Target, the HTH-type transcriptional repressor KstR2 from Actinomycetota: MDRVAGQVNSRRGELLELAAAMFAERGLRATTVRDIADGAGILSGSLYHHFASKEEMVDELLRGFLDWLFARYRDIVDSTANPLERLQGLFMASFEAIEHHHAQVVIYQDEAQRLASQPRFSYIEDRNKQQRKMWVDVLNQGIEEGYFRPDLDVDLVYRFIRDTTWVSVRWYRPGGPLTAQQVGQQYLAIVLGGITKEGV

Starting design, an 84-residue minibinder: SRSALRDALYLAIFVLLLLLAKNGNKKGSPDFIEMRDIYDQARDALDDLDDDDSDAGDANIARRIEALEEQIANLAAELARARQ

Folding the sequences together gives this model.
Amino acid sequence: MDRVAGQVNSRRGELLELAAAMFAERGLRATTVRDIADGAGILSGSLYHHFASKEEMVDELLRGFLDWLFARYRDIVDSTANPLERLQGLFMASFEAIEHHHAQVVIYQDEAQRLASQPRFSYIEDRNKQQRKMWVDVLNQGIEEGYFRPDLDVDLVYRFIRDTTWVSVRWYRPGGPLTAQQVGQQYLAIVLGGITKEGV
Amino acid sequence: SRSALRDALYLAIFVLLLLLAKNGNKKGSPDFIEMRDIYDQARDALDDLDDDDSDAGDANIARRIEALEEQIANLAAELARARQ
């Protein structure tokens, strides 16, 4: 899918948005093509005119989400900003995803490991490796340039950040009193307090 | 529920991040080694939870969560004493 949900004007895109919401709420395995068709007010046969399978729907949703996320990440890591600002950007892009791609993040968190073992979804592992490299490179650059404490285990810090950032999707609901950006800023303050060099 | 077990494991990891933020984490120190060991246990439990959805598997995960929570509480207490 493209950007925020309000830009989807095609019938196919509307069906994907509905499917994403149902997959996120009920789980991928518990949601059938018939359930999606029923939710859309159409026959299952009509849904099959747009998508060959449930797996095709999931593949399109995850590819679209990952392409969007990594375009955001790429812009940040390729910028002229210093390593501290690039790390902040990566954090905020992740919380932007939690806000605007909420269903896809839930699906990814719940299903990506299982799906990655299937050839159709092998790109998930490639994306996991790319993410690790981007974050670790920024952390290492920050250590080298004096922004981050030199005694950090970068791999462990990355794993903590990864695991705790994305889990926010399980309790964060778009439309509440705080935006994901506001939540992300508090989370970022905690992380930076633990990793920045004194005086930075 | 399995959702509750997963949430508890991620909360354990989040508490480890909070301990890192408040205390720092020198590579190779005894506290760092302990944090890494607790993280590895939590990560292993998450992977096992995803691989086995039986009631026996869930009970095993619940026991491992209790052990992790105790280890984290002990580490937090040790770190608090060291700051005094």

The site on the target is mostly helical. It offers a hydrophobic surface that includes L156, F160, V167, Y187 and V191, the charged helical residues D155, R159, R162, D163 and R170, and a loop running from R149 to D153. The binder meets it with helix 1, helix 2 and the loop between them. Residue numbers above 84 always belong to the target, and every change is made in the binder. All structures and effects on binding here are computed rather than measured, reflecting how a model judges the predicted interface.

Problem 1. With the starting design as the running best, what does F14H do?

Solution. The change is predicted to be harmless but brings no gain, so F14 stays. In helix 1, the phenylalanine rests against the target's T164 and Y187. The smaller, more polar histidine keeps only T164, and the binder's L17 loses touch with V191. The interface seems able to absorb these losses.

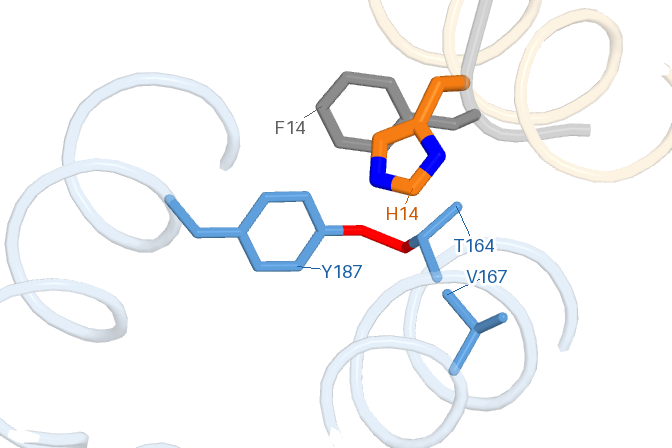
F14H beside target T164, V167 and Y187, with the old side chain in gray, the new one in orange and target residues in blue. Each close-up shows one of several predicted models, with close polar atoms joined by dashes; a bond that most other predictions lack is treated as absent in the text.

Problem 2. How does L20Y+F32K compare with the running best?

Solution. The pair is predicted to be very helpful and gives the new running best. In helix 1, L20 touches only the target's F160, whereas tyrosine also reaches L152, L156 and V157 and hydrogen bonds to the backbone of D153. In helix 2, position 32 trades packing against D153 and L156 for a hydrogen bond to the backbone of D151. The binder's I13 gains F160, while helix 1 loses contacts with I190 and V191. A large ring with a polar tip plausibly suits the border between hydrophobic surface and loop, but neither change can be credited alone.

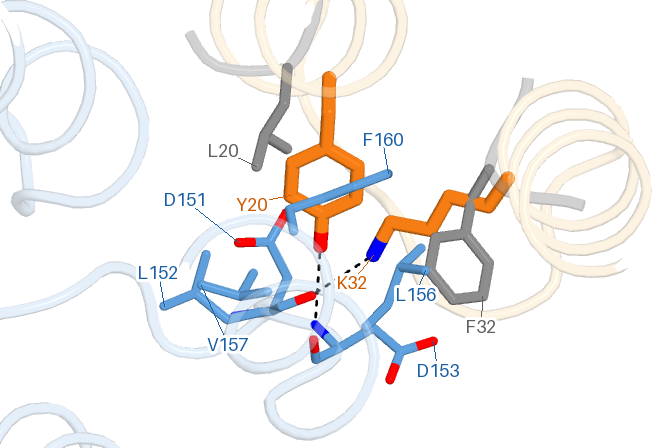
L20Y+F32K with target D151, L152, D153, L156, V157 and F160.

Problem 3. What happens with Y39H?

Solution. This variant is predicted to be very harmful and is dropped. From helix 2, Y39 lies across the target's L156, R159, F160 and D163 and hydrogen bonds to R162 and D163. With histidine, the binder cannot be placed reliably. The shorter ring probably cannot serve the hydrophobic and polar partners at once.

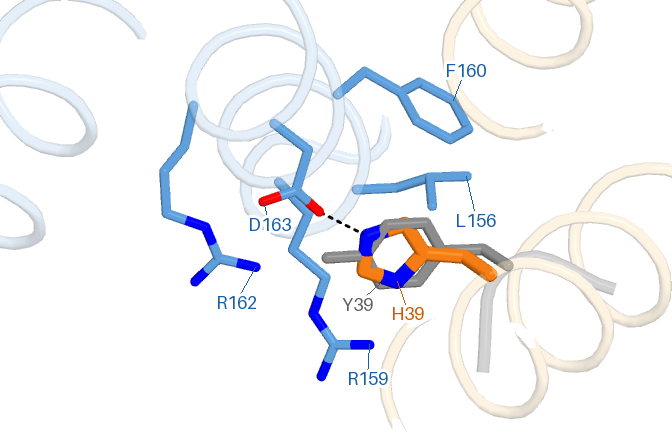
Y39H with target L156, R159, F160, R162 and D163.

Problem 4. One turn further along helix 2, what is the effect of R43H?

Solution. It is predicted to be harmful, and R43 remains. Arginine forms a salt bridge with the target's D163, although it sits near the similarly charged R162. Histidine avoids that repulsion but offers D163 only a hydrogen bond, which suggests that the charge pair is worth more than the repulsion costs.

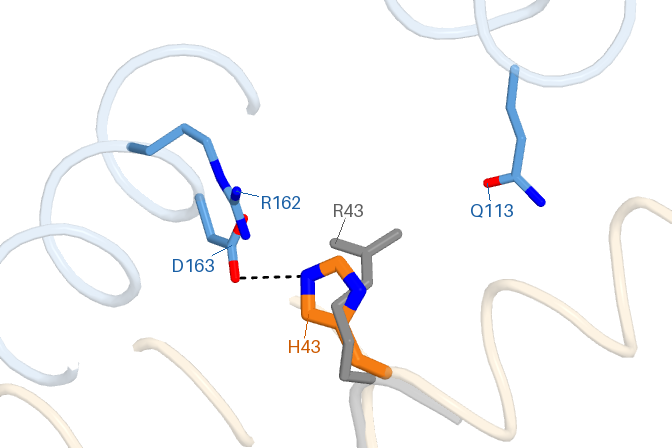
R43H near target Q113, R162 and D163.

Problem 5. How does the design respond to L16Y?

Solution. Tyrosine here is predicted to be very harmful and is not kept. L16 in helix 1 leans on the target's F160, and the variant yields no trustworthy arrangement of the two proteins. A bulky, rigid ring may not fit the space that leucine fills.

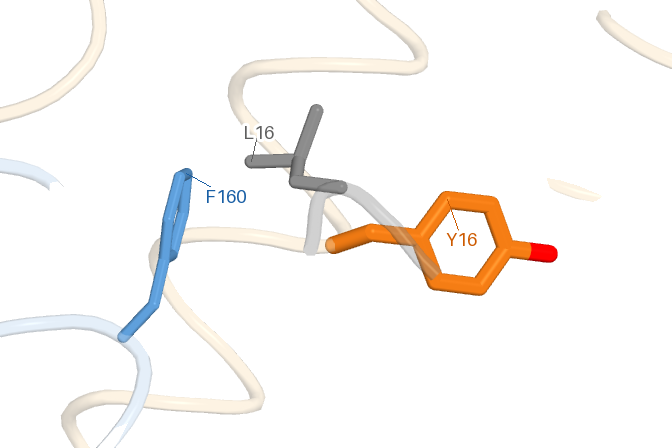
L16Y beside target F160, with the variant laid onto the earlier design's pose.

Problem 6. What about L16R at the same position?

Solution. This too is predicted to be very harmful, so L16 stays. The binder's placement is again uncertain, leaving no new contacts to read. Arginine would bring a charge next to the target's F160. Both replacements are larger and more polar than leucine, so the position appears to prefer a compact hydrophobic side chain.

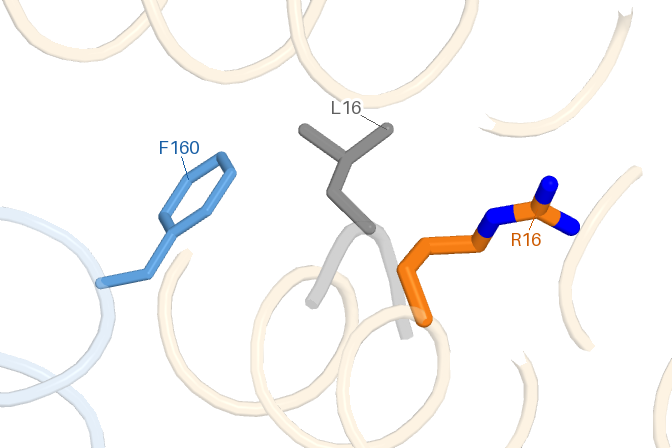
L16R beside target F160.

Problem 7. What does A21L do toward the end of helix 1?

Solution. Predicted to be very helpful, it joins the running best. Alanine contributes a backbone hydrogen bond to the target's R149. Leucine keeps that bond and extends to G194, while the binder's K27 stops packing against D153. Glycine has no side chain, so it likely leaves a hollow that leucine can fill and alanine cannot.

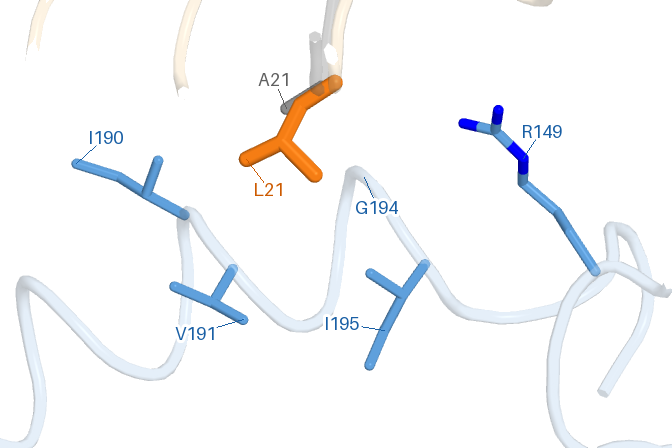
A21L with target R149, I190, V191, G194 and I195.

Problem 8. How does K32Y fare?

Solution. The change is predicted to be harmful, and K32 is retained. Lysine's hydrogen bond to the backbone of the target's D151 gives way to one with D153, plus packing against D153 and L156. Elsewhere, the binder's Y39 stops packing against D163, and its D53 gains a salt bridge with the target's R29. Despite the added contacts, a ring may suit this acidic loop less well than a flexible positive side chain.

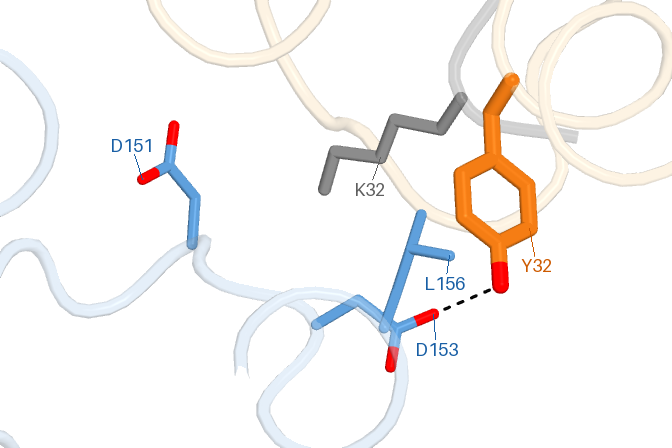
K32Y with target D151, D153 and L156.

Problem 9. What follows from L21V+D47N?

Solution. Together they are predicted to be very harmful, and neither is carried forward. Valine still meets the target's G194 but lacks the backbone hydrogen bond to R149. Position 47 in helix 2 only grazes Q113 in either form. Valine is shorter than leucine and less comfortable in a helix, making it a plausible cause, though this variant cannot separate the two changes.

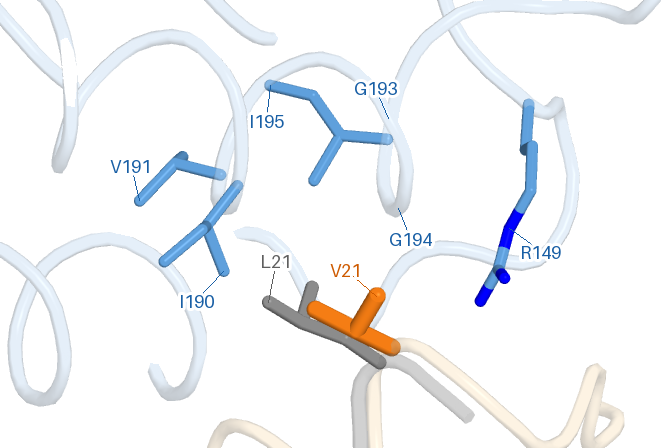
L21V with target R149, I190, V191, G193, G194 and I195.

Problem 10. What is the effect of L17F in helix 1?

Solution. Phenylalanine is predicted to be helpful, and the variant becomes the running best. Where leucine touches just the target's F160, the ring also contacts I161, Y187 and V191, apparently filling the hydrophobic surface more completely. The start of helix 1 also engages the target's R170, through a hydrogen bond from S3, packing from R6 and a salt bridge from D7.

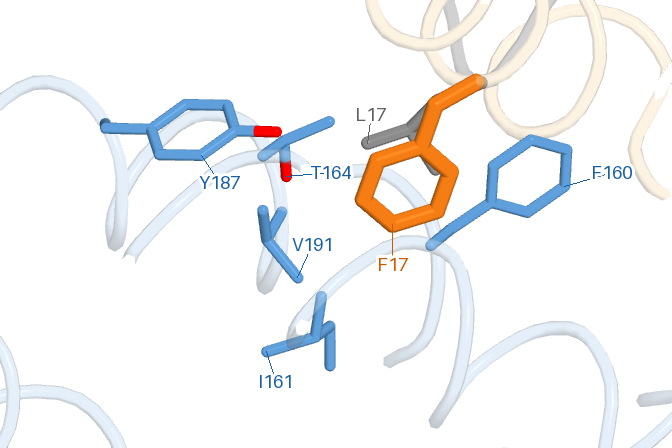
L17F among target F160, I161, T164, Y187 and V191.

Problem 11. What does the loop change D53Q do?

Solution. It is predicted to be harmless, with no advantage, and the running best stands. Aspartate and glutamine both merely brush the target's R29. The binder's S3 loses its hydrogen bond to R170 and D47 its contacts with Q113, so these outlying interactions seem to count for little.

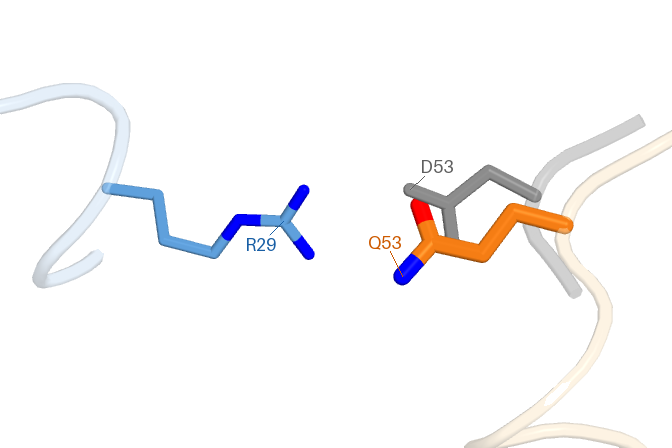
D53Q near target R29.

Problem 12. And K27R, in the loop between helices 1 and 2?

Solution. The prediction is neutral, so K27 stays. Neither the lysine in the running best nor the arginine holds a lasting contact with the target, and the swap preserves the positive charge. The bond from the binder's S3 to R170 again disappears without evident cost.

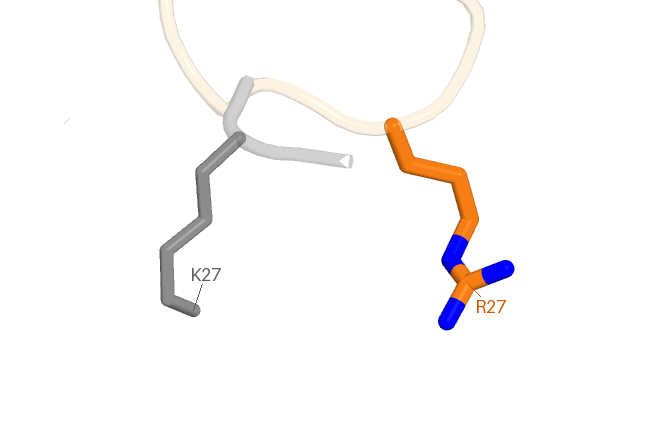
K27R with the old binder laid onto the new pose and no target residue close enough to draw.

Problem 13. How does I13P compare?

Solution. Proline is predicted to be very harmful and is discarded. I13 sits against the target's F160, whereas proline touches D163 instead. The binder's S3, R6 and D7 lose their contacts with R170, which Y10 takes up. Proline lacks the backbone hydrogen that a helix needs, so it probably distorts helix 1 as well as removing a hydrophobic contact.

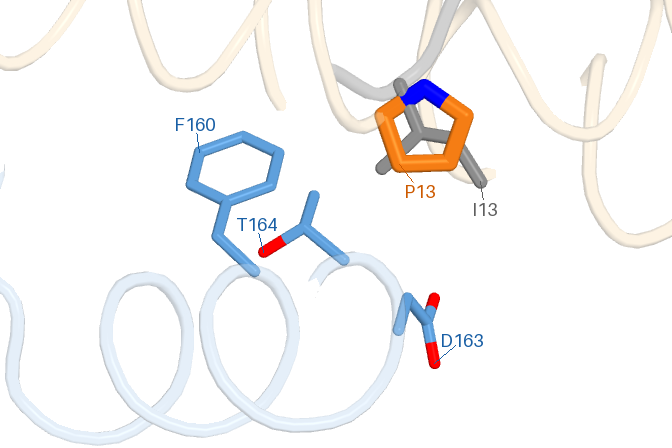
I13P with target F160, D163 and T164.

Problem 14. What happens with D47Y in helix 2?

Solution. This variant is predicted to be harmless but no better, and D47 remains. Tyrosine still lies against the target's Q113, but the backbone hydrogen bond to it is lost, as is a hydrogen bond from the binder's D51. R43 gains packing with D163. This edge of the interface appears to tolerate quite different side chains.

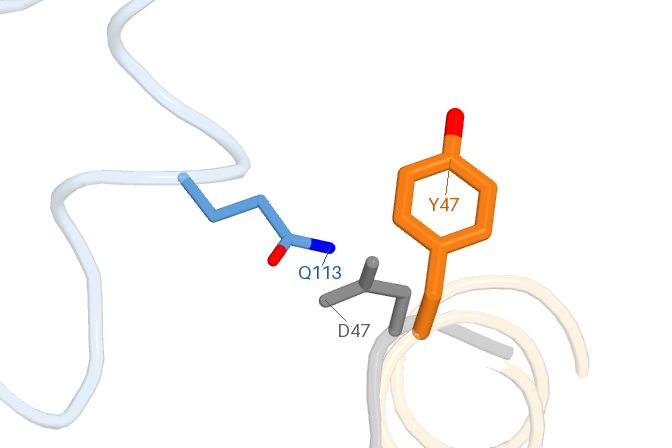
D47Y beside target Q113.

Problem 15. Returning to position 39, what does Y39Q do?

Solution. Glutamine is predicted to be very harmful, so Y39 stays. Of tyrosine's broad network, only the contact with the target's L156 survives, and the binder shifts. Its A42 now meets F160, R43 pairs with D153 and L46 touches R159, while S3 and R6 lose contacts with R170. Taken with Y39H, this suggests that hydrogen bonding ability is not enough without tyrosine's large ring and reach.

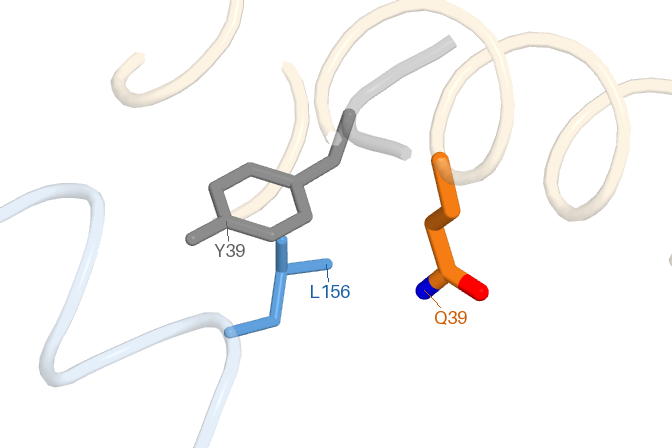
Y39Q beside target L156, with the old binder laid onto the new pose.

Problem 16. What is the effect of R36Y in helix 2?

Solution. It is predicted to be harmful and is left out. Arginine forms a salt bridge with the target's D153 and touches L156, despite the nearby positive R159. Tyrosine contacts both partners but replaces the salt bridge with a hydrogen bond. The binder's K32 switches from D151 to D153, and S3 and D7 lose their bonds to R170. A positive charge seems the better match for this acidic patch.

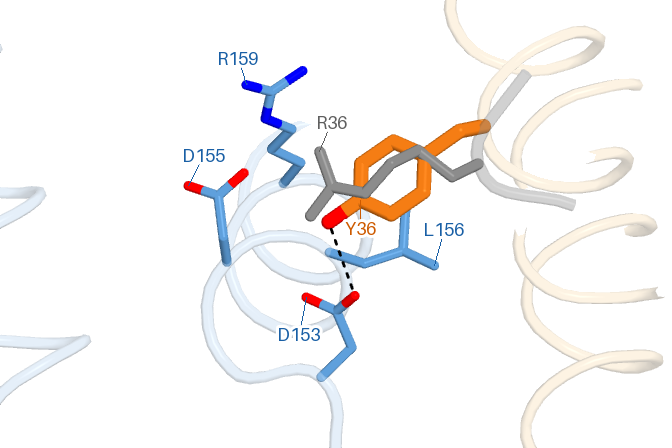
R36Y with target D153, D155, L156 and R159.

Problem 17. How does the loop change N25V fare?

Solution. Valine is predicted to be helpful and enters the running best. Its own contacts do not explain why: asparagine scarcely reaches the target's D151, and valine only skims R149 and D151. Nearby, the binder's L21 gains V191, K26 settles against D151, and K27 forms a hydrogen bond with D151, backbone to backbone. Salt bridges from K32 to D151 and from R36 to D153 are lost. The benefit may come indirectly, from a reshaped binder loop.

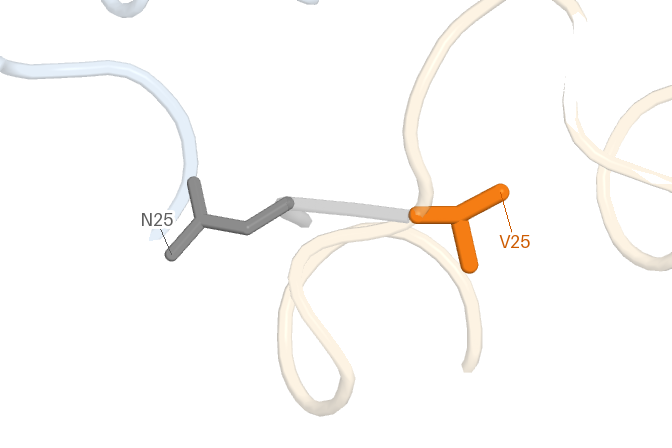
N25V with the old binder laid onto the new pose and no target residue near enough to show.

The best design overall carries L17F+L20Y+A21L+N25V+F32K. It is predicted to be far better than the start, and its interface is modelled with confidence.

Final design: SRSALRDALYLAIFVLFLLYLKNGVKKGSPDKIEMRDIYDQARDALDDLDDDDSDAGDANIARRIEALEEQIANLAAELARARQ

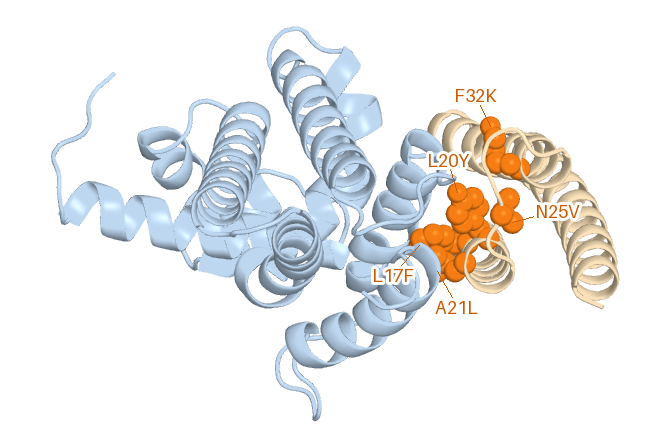
The whole final complex, with the target in pale blue, the binder in pale orange and side chains that differ from the start as orange spheres.

Against this target, the predictions favor a hydrophobic face on helix 1, fitted around the target's F160 and extending toward V191 and G194. In the binder, that means aliphatic side chains at 13 and 16, phenylalanine at 17 and leucine at 21. Tyrosine at 20 links this face to the target's loop, although its benefit is seen only together with K32. On helix 2, they favor tyrosine at 39 and positive side chains at 32, 36 and 43, which in the final design pair with the target's D153, D155 and D163. Valine at 25 is also preferred, perhaps because it helps the binder's loop lie against D151.

Binder positions 14, 27, 47 and 53 tolerate the single changes tried, without gain. The predictions argue against proline at 13, larger and more polar residues at 16, shorter replacements for Y39, and trading the positive charges at 32, 36 or 43 for rings, even where a ring adds contacts.